# Nanobody design against a Polyangiaceae HEPN domain-containing protein

Target sequence: MARSSALTLSTKAADLLSAALRHVRDAEHLLDPAAGYTSPDQAYHLAGYGPECARKATVSLRWLDQAIGHGVETSAADVTAFMLDLDPLARRYDVPMDAARCSALSAWRVEARYQRTGARSRSEAQALCQEAREVVDSVAVALWADGRIAEGHTPW

Starting nanobody (both chains are numbered sequentially, without an antibody numbering scheme): QVQLVESGGGLVQPGGSLRLSCAASGFTLSDQPMSWVRQAPGEGFEWVSSINRKGRDRDGDSAKGRFTTSRDDAKNTLYLQMSNLQPEDTGVYYCATLNHGTGKPYFFSWGQGTQVTVSS

This is the structural model for those sequences.
């Protein structure tokens, strides 16, 4: 039956999920001493996009968030509340990122891309990567288990 | 070599309870999120619940309020406590995780499942 394909992620949503997994993987690589080059600042910056991309992959009202082009500049709490009010699928896959669960993620801001070299320690970047991995993995497993990731479009 | 082995399924009457186990080897359960998924006869997979690294769980819509996911780190074992079971909970239950270790492609690991049958 092809009914599950009607519930699968759009191409743009599948791309966002793929990007979410990549951001976390690349961030972790930048903290790996065996890689020969490390950058806690860039690892910190990249890891924060993981959960954002994963959350956006669950939104069926994608045009709304994408149309403003600056959804990242709105506080995460405001964007989350708006999406959860309007989008039942986003509500199903929401992973809470409040300060009690995700202290590093709750403090992350996209403006990290402007910070001086050396602004982020290895331990700060590691903490963010760990939280980002939990969020991204949780979303990915839930989407896969519900049949929303079409065969041939898996991001892994 | 990641391995997940589910157990604890069986036949139970409506309203009954079961506790499923998932023994993990090849990795430490507390290092990554774990999920329970299920497959009813003739249907696709449905997400049941997840537990994060810190031990906090989240349920899917159909399991909300009736199932609790936990783990025992000393035994490297994940649990699903199911209560007030109904016939629509019948299916094969799997534990699953997304494995994304050192530099290799991501892949899902899951066990062979344990059958839960709810009927009178």
């Amino acid at each position: 039956m092809a009914r599950s394909s009607a519930l699968t992620l759009s191409t743009k949503a599948a791309d966002l999920l793929s990007a979410a997994l990549r951001h976390v993987r690349d961030a972790e690589h930048l903290l790996d001493p065996a890689a020969g080059y490390t950058s806690p600042d860039q690892a910190y910056h990249l890891a924060g996009y993981g959960p954002e991309c994963a959350r956006k992959a669950t939104v069926s009202l994608r045009w709304l968030d994408q149309a403003i082009g600056h959804g990242v500049e709105t506080s995460a709490a405001d964007v989350t509340a708006f999406m959860l009010d309007l989008d039942p699928l986003a509500r199903r896959y929401d992973v809470p990122m409040d300060a009690a669960r995700c202290s590093a993620l709750s403090a992350w801001r996209v403006e990290a891309r402007y910070q001086r070299t050396g602004a982020r320690s290895r331990s700060e970047a590691q903490a963010l990567c760990q939280e980002a991995r939990e969020v991204v993995d949780s979303v990915a497993v839930a989407l896969w288990a519900d049949g929303r990731i079409a065969e041939g479009h898996t991001p892994w | 070599q990641v391995q997940l082995v589910e157990s604890g399924g069986g036949l139970v009457q409506p309203g009954g309870s079961l506790r499923l186990s998932c023994a993990a080897s090849g990795f430490t359960l507390s290092d990554q999120p774990m999920s329970w998924v299920r497959q009813a006869p003739g249907e696709g997979f449905e997400w049941v619940s997840s537990i994060n690294r810190k031990g906090r769980d989240r349920d899917g819509d159909s399991a909300k309020g009736r199932f609790t996911t936990s783990r025992d780190d000393a035994k490297n074992t994940l649990y699903l406590q199911m209560s007030n079971l109904q016939p629509e909970d019948t299916g094969v239950y799997y534990c699953a995780t997304l494995n994304h270790g050192t530099g290799k492609p991501y892949f899902f690991s899951w066990g062979q499942g344990t059958q839960v049958t709810v009927s009178s």

All structures and binding effects here are model predictions, and experiments could show something different.

## Step 1: R58N

Binder R58, in CDR2, hydrogen-bonds to the backbone of target D94 and rests against V95. For the R58N variant, we'd expect binding to be much stronger than the starting design's.

Asparagine keeps the hydrogen bond and lies against target P96. Binder W47 and K104 gain backbone hydrogen bonds to target R92 and R25, while binder E46 loses one to target A145. Binder R56 also stops crowding the like charge of target R101. A shorter, neutral side chain probably lets the binder settle better against this arginine-bearing surface. R58N becomes the running best.

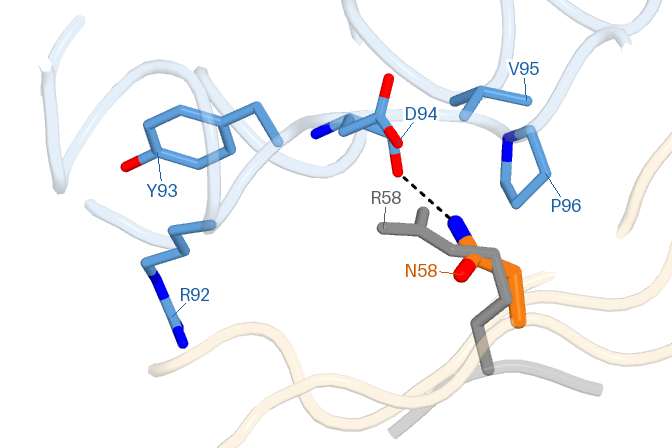
R58N beside target R92, Y93, D94, V95 and P96, with the old side chain in gray, the new one in orange and target residues in blue. Here and below, any dashes link polar atoms that lie close in one sampled model; the text goes by what most predictions agree on, which may be fewer bonds.

## Step 2: H100K

In CDR3, binder H100 touches and hydrogen-bonds to both R133 and D137 of the target. As a variant of the running best, H100K is predicted to be a far weaker binder.

The variant has no reliable modelled placement, so its contacts are unknown. Lysine might pair with target D137, but it would also bring a positive charge next to R133, which a largely neutral histidine avoids. H100 stays.

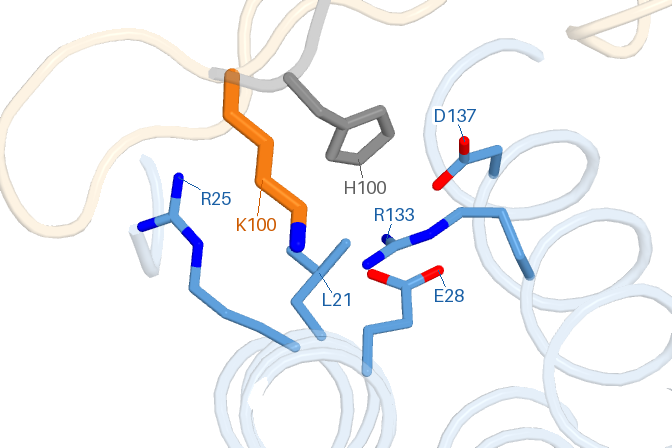
H100K, laid onto the earlier design's pose, with target L21, R25, E28, R133 and D137.

## Step 3: R56N

Binder R56, in CDR2, lies against target R101. The R56N variant shows better predicted binding.

Asparagine touches the same residue, so the contacts alone do not explain the gain. Removing a positive charge from the neighborhood of a target arginine plausibly helps. R56N is carried forward.

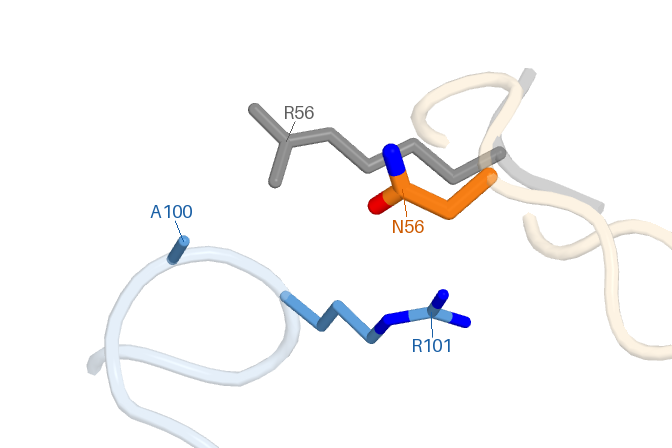
R56N with target A100 and R101.

## Step 4: R53Y

Binder R53, also in CDR2, contacts target Q130 and E134. It hydrogen-bonds to Q130 and holds E134 through a salt bridge and a backbone hydrogen bond. Binding-wise, the R53Y variant is predicted to be about unchanged.

Tyrosine keeps only the backbone bond, but spreads over target Q130, E131 and E134, and binder D61 gains a salt bridge to target R92. These gains may offset the losses, or the original salt bridge may be worth little. The mutation is not kept.

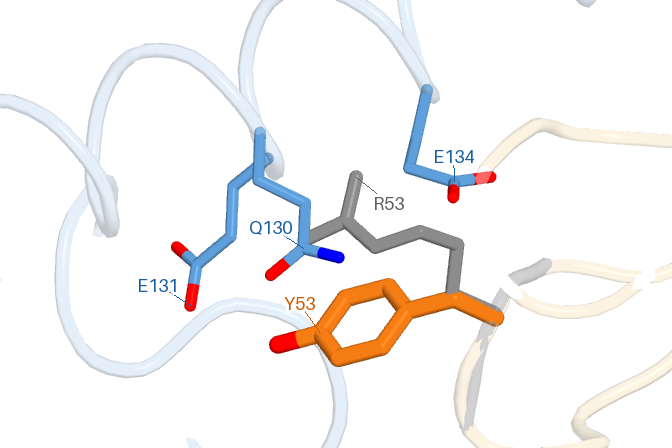
R53Y with target Q130, E131 and E134.

## Step 5: R53S

Serine now replaces the same binder arginine that contacts target Q130 and E134. In the model, the R53S variant engages the target more strongly than the running best does.

Serine hydrogen-bonds to target E134 and gives up Q130, and binder D57 loses a backbone bond to target R101. Since tyrosine brings no gain, the site seems to prefer a small polar group, which can reach the glutamate without a long side chain having to be fixed in place. R53S joins the running best.

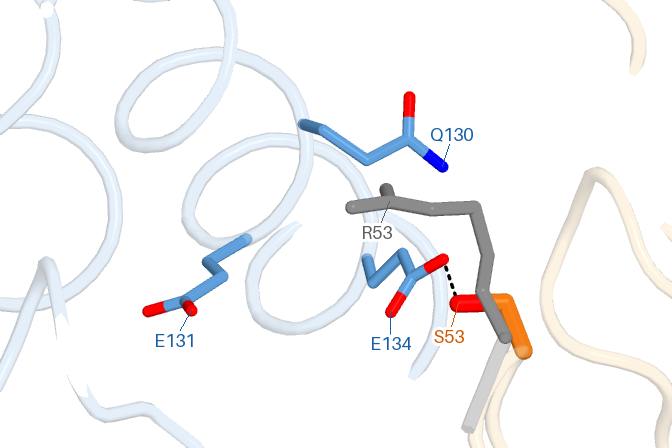
R53S with target Q130, E131 and E134.

## Step 6: H100F

At this point binder H100 leans on target R133 and hydrogen-bonds to D137. For the H100F variant, we'd expect binding to be weaker than the running best's.

Phenylalanine still meets target R133 but cannot hydrogen-bond to D137. Binder Y106 also loses its bond to the backbone of target L21, although binder L98 gains contact with target W156. Together with the lysine result, this suggests that the position needs both a ring and an uncharged hydrogen-bonding group. Histidine is retained.

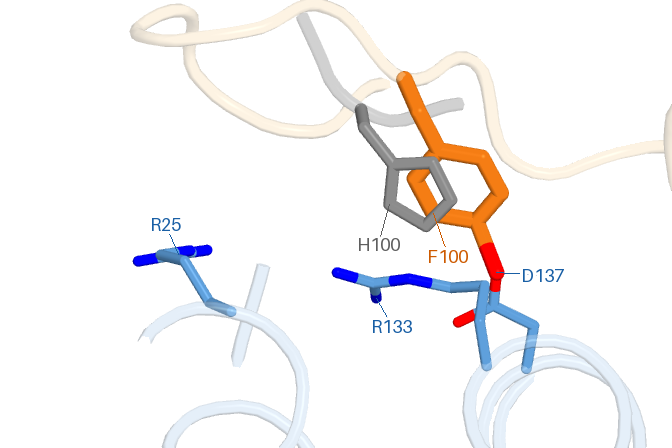
H100F with target R25, R133 and D137.

## Step 7: G101Q

Binder G101, in CDR3, only grazes target R25. As a variant of the running best, G101Q is predicted to be about equally effective.

Glutamine makes no more contact than glycine, probably because the added side chain has little target surface within reach. It is not adopted.

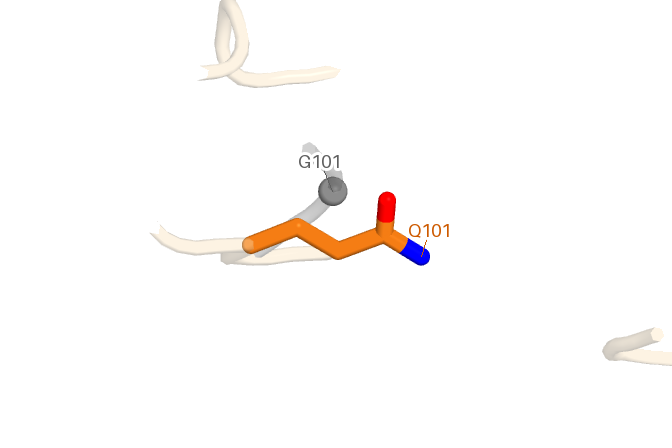
G101Q, with no target residue close enough to be drawn.

## Step 8: P33A and L98F

Binder P33, in CDR1, touches target E134, and binder L98, in CDR3, touches target D137. The double variant shows better predicted binding.

Alanine keeps the E134 contact, while phenylalanine reaches target L21, D137, A140 and W156. Binder S35 now meets target V141, and binder D57 regains its backbone bond to target R101. The ring may fill a largely hydrophobic patch, and losing proline may let CDR1 relax, but this step cannot separate the two effects. Both mutations are carried forward.

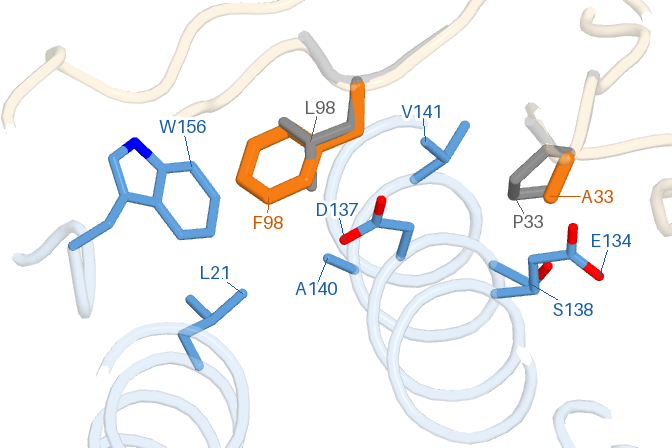
L98F and P33A with target L21, E134, D137, S138, A140, V141 and W156.

## Step 9: F98Y

Binder F98 sits against target L21, D137, A140 and W156. Binding-wise, the F98Y variant is predicted to be impaired.

Tyrosine loses target L21. Binder Y106 gives up its hydrogen bond to the L21 backbone and picks up target R133, while the contacts of binder S35 with target V141 and binder K104 with target R25 disappear. The hydroxyl on a rigid ring probably fits poorly and displaces its neighbors. F98 stays.

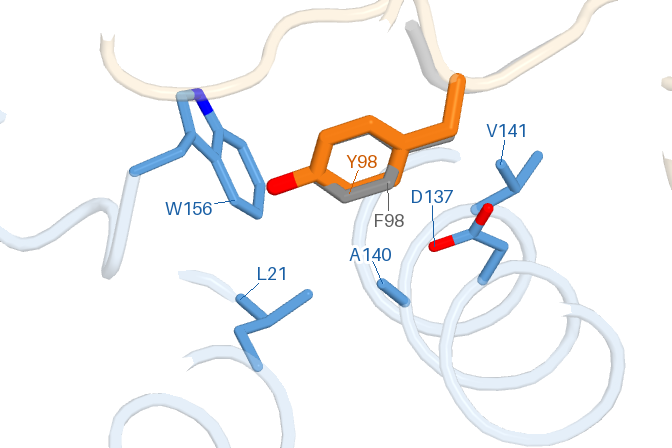
F98Y with target L21, D137, A140, V141 and W156.

## Step 10: D31I and Y106D

Binder D31, in CDR1, makes a backbone hydrogen bond to target Q130. Binder Y106, in CDR3, covers target L21, R25 and W156, with hydrogen bonds to R25 and the L21 backbone. In the model, the double variant engages the target about as strongly as the running best does.

Isoleucine preserves the backbone bond. Aspartate still touches target W156 and forms a salt bridge with R25, though binder K104 loses its bond to that arginine. The charge pair may compensate for the missing ring, but the two mutations are not separated here. Neither is kept.

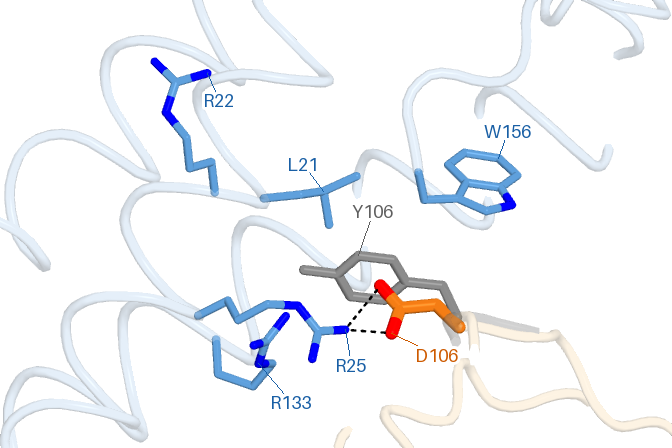
Y106D with target L21, R22, R25, R133 and W156.

## Step 11: Y106I

This mutation removes only the binder tyrosine that spans target L21, R25 and W156. For the Y106I variant, we'd expect binding to be on par with the running best's.

Isoleucine just brushes those residues. Binder S35 also leaves target V141, and binder H100 loses its hydrogen bond to target D137. The contacts do not explain why this costs so little, and the tyrosine may matter less than it appears to. The running best is unchanged.

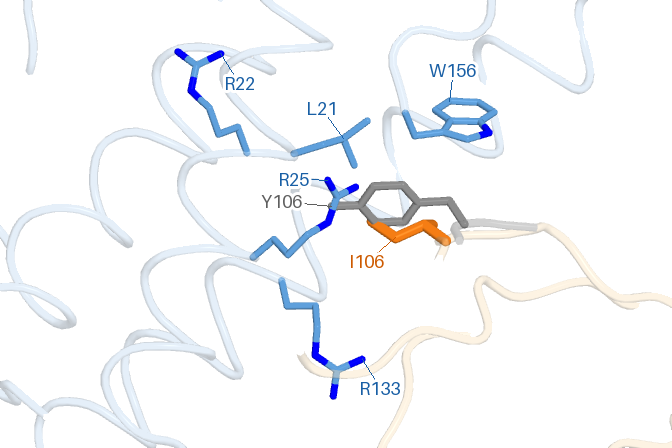
Y106I with target L21, R22, R25, R133 and W156.

## Step 12: T97I

Binder T97, at the base of CDR3, has only marginal contact with target V141. As a variant of the running best, T97I is predicted to bind about equally well.

Isoleucine is just as peripheral, so its extra hydrophobic surface probably goes unused. Binder N52 picks up contact with target E134, to no clear benefit. T97 remains.

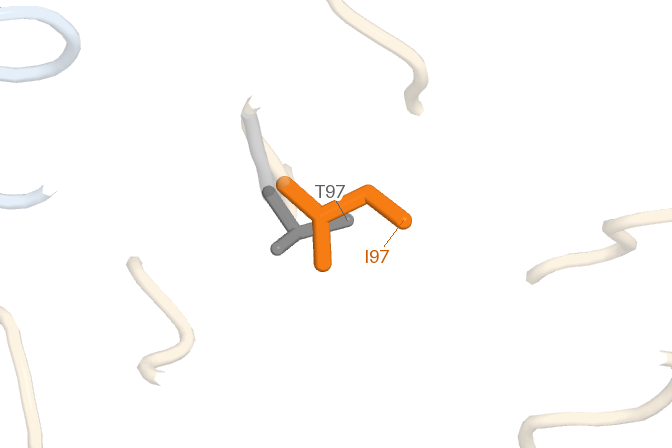
T97I, with no target residue near enough to be drawn.

## Step 13: D31N and F98R

Binder D31 bonds through the backbone to target Q130, and binder F98 contacts target L21, D137, A140 and W156. The double variant shows essentially unchanged predicted binding.

Asparagine keeps the backbone bond. Arginine trades the hydrophobic contacts for a salt bridge with target D137, close to the like charge of target R133. Binder H100 loses its hold on both residues, and binder K104 its bond to target R25. The arginine may be taking over part of the histidine's role. Neither mutation is adopted.

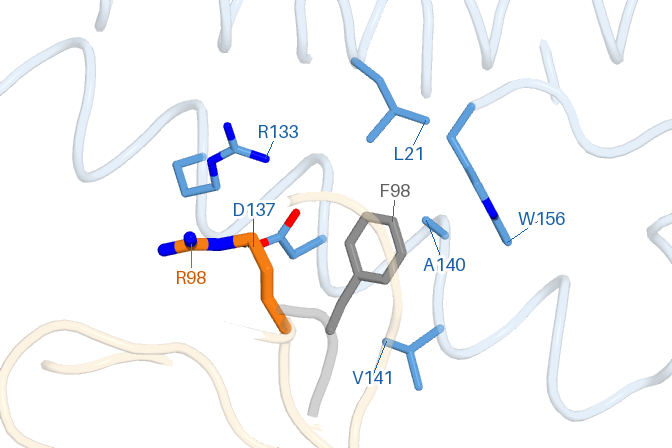
F98R with target L21, R133, D137, A140, V141 and W156.

## Step 14: F98L

Restoring leucine removes the binder ring that touches target L21, D137, A140 and W156, while leaving A33 in place. Binding-wise, the F98L variant is predicted to be about unchanged.

Leucine contacts only target D137, and binder N52 gains contact with target E134. The ring's wider reach thus seems to add little, which points to P33A as the likelier source of the gain in step 8. The running best keeps F98.

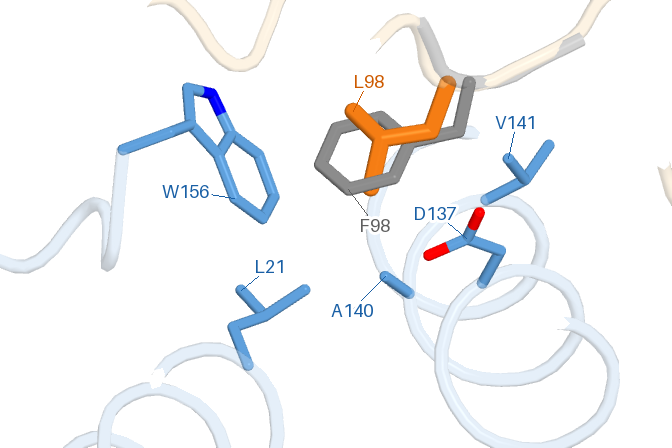
F98L with target L21, D137, A140, V141 and W156.

## Step 15: T102L

Binder T102, in CDR3, rests on target H29. In the model, the T102L variant engages the target about as strongly as the running best does.

Leucine extends to target E28 and D32 as well. Both are acidic and probably offer a hydrophobic side chain little reward. The mutation is dropped.

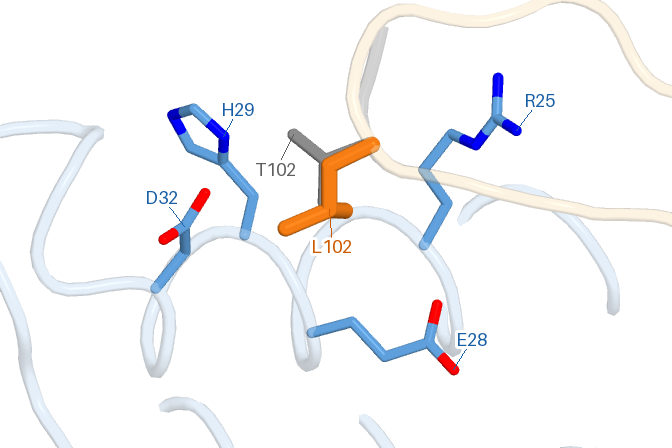
T102L with target R25, E28, H29 and D32.

## Step 16: D59Q and T102H

Binder D59, in CDR2, skims target R92, and binder T102 touches target H29. For the double variant, we'd expect binding to be on par with the running best's.

Glutamine has no lasting target contact, and histidine stays on H29. Target R92 exchanges hydrogen bonds with binder G60 and S62 for a salt bridge with binder D61, and binder F98 loses target A140. These shifts may roughly cancel. Neither mutation is kept.

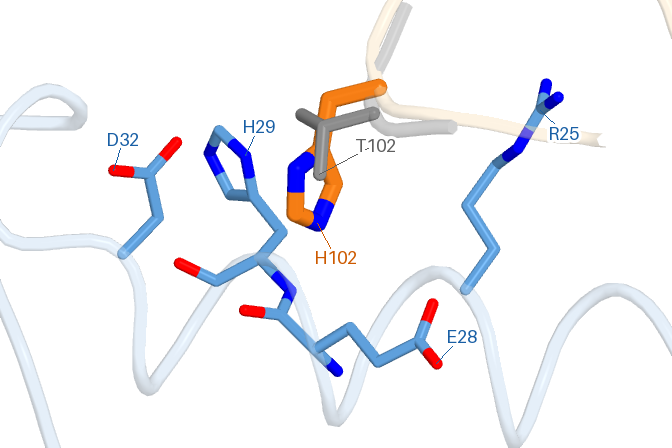
T102H with target R25, E28, H29 and D32.

## Step 17: N56Y

Binder N56 lies against target R101. As a variant of the running best, N56Y is predicted to be an equally effective binder, or nearly so.

Tyrosine adds contact with target A100. Its similar performance suggests that being neutral matters more here than size. N56 stays.

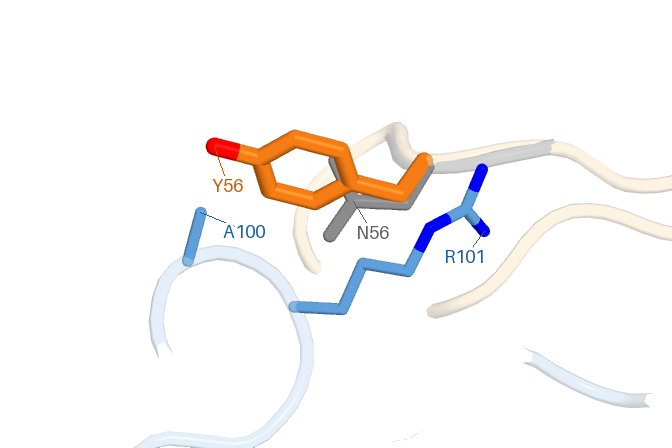
N56Y with target A100 and R101.

## The final design

The best design overall is the one from step 8, carrying P33A, R53S, R56N, L98F and R58N. It is predicted to bind much more strongly than the starting nanobody, and its interface is modelled with confidence.

Final sequence: QVQLVESGGGLVQPGGSLRLSCAASGFTLSDQAMSWVRQAPGEGFEWVSSINSKGNDNDGDSAKGRFTTSRDDAKNTLYLQMSNLQPEDTGVYYCATFNHGTGKPYFFSWGQGTQVTVSS

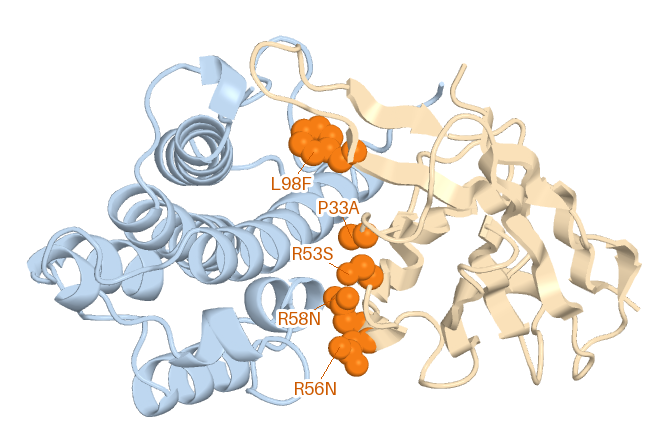
The whole final complex, with the target in pale blue, the binder in pale orange and side chains that differ from the start as orange spheres.

## What this target wants from a binder

The predictions favor neutral side chains at three CDR2 positions that start as arginine. These are asparagine at binder 58 against target D94 to P96, asparagine or tyrosine at 56 beside target R101, and a small serine at 53 for target E134. Alanine is probably preferable to proline at binder 33, which also faces E134.

In CDR3, the predictions favor histidine at binder 100, facing target R133 and D137. Binder 98 accepts phenylalanine or leucine, while positions 97, 101, 102 and 106 tolerate the substitutions tried without improving. Binder V37, F45, W47, F108 and W110 form a hydrophobic face against the target helix from A140 to A145. None of them is mutated here, so their importance is inferred from contacts alone.

The choices to avoid are lysine or phenylalanine at binder 100, tyrosine at 98, and arginine at 53, 56 and 58. Touching more of the target does not by itself improve predicted binding.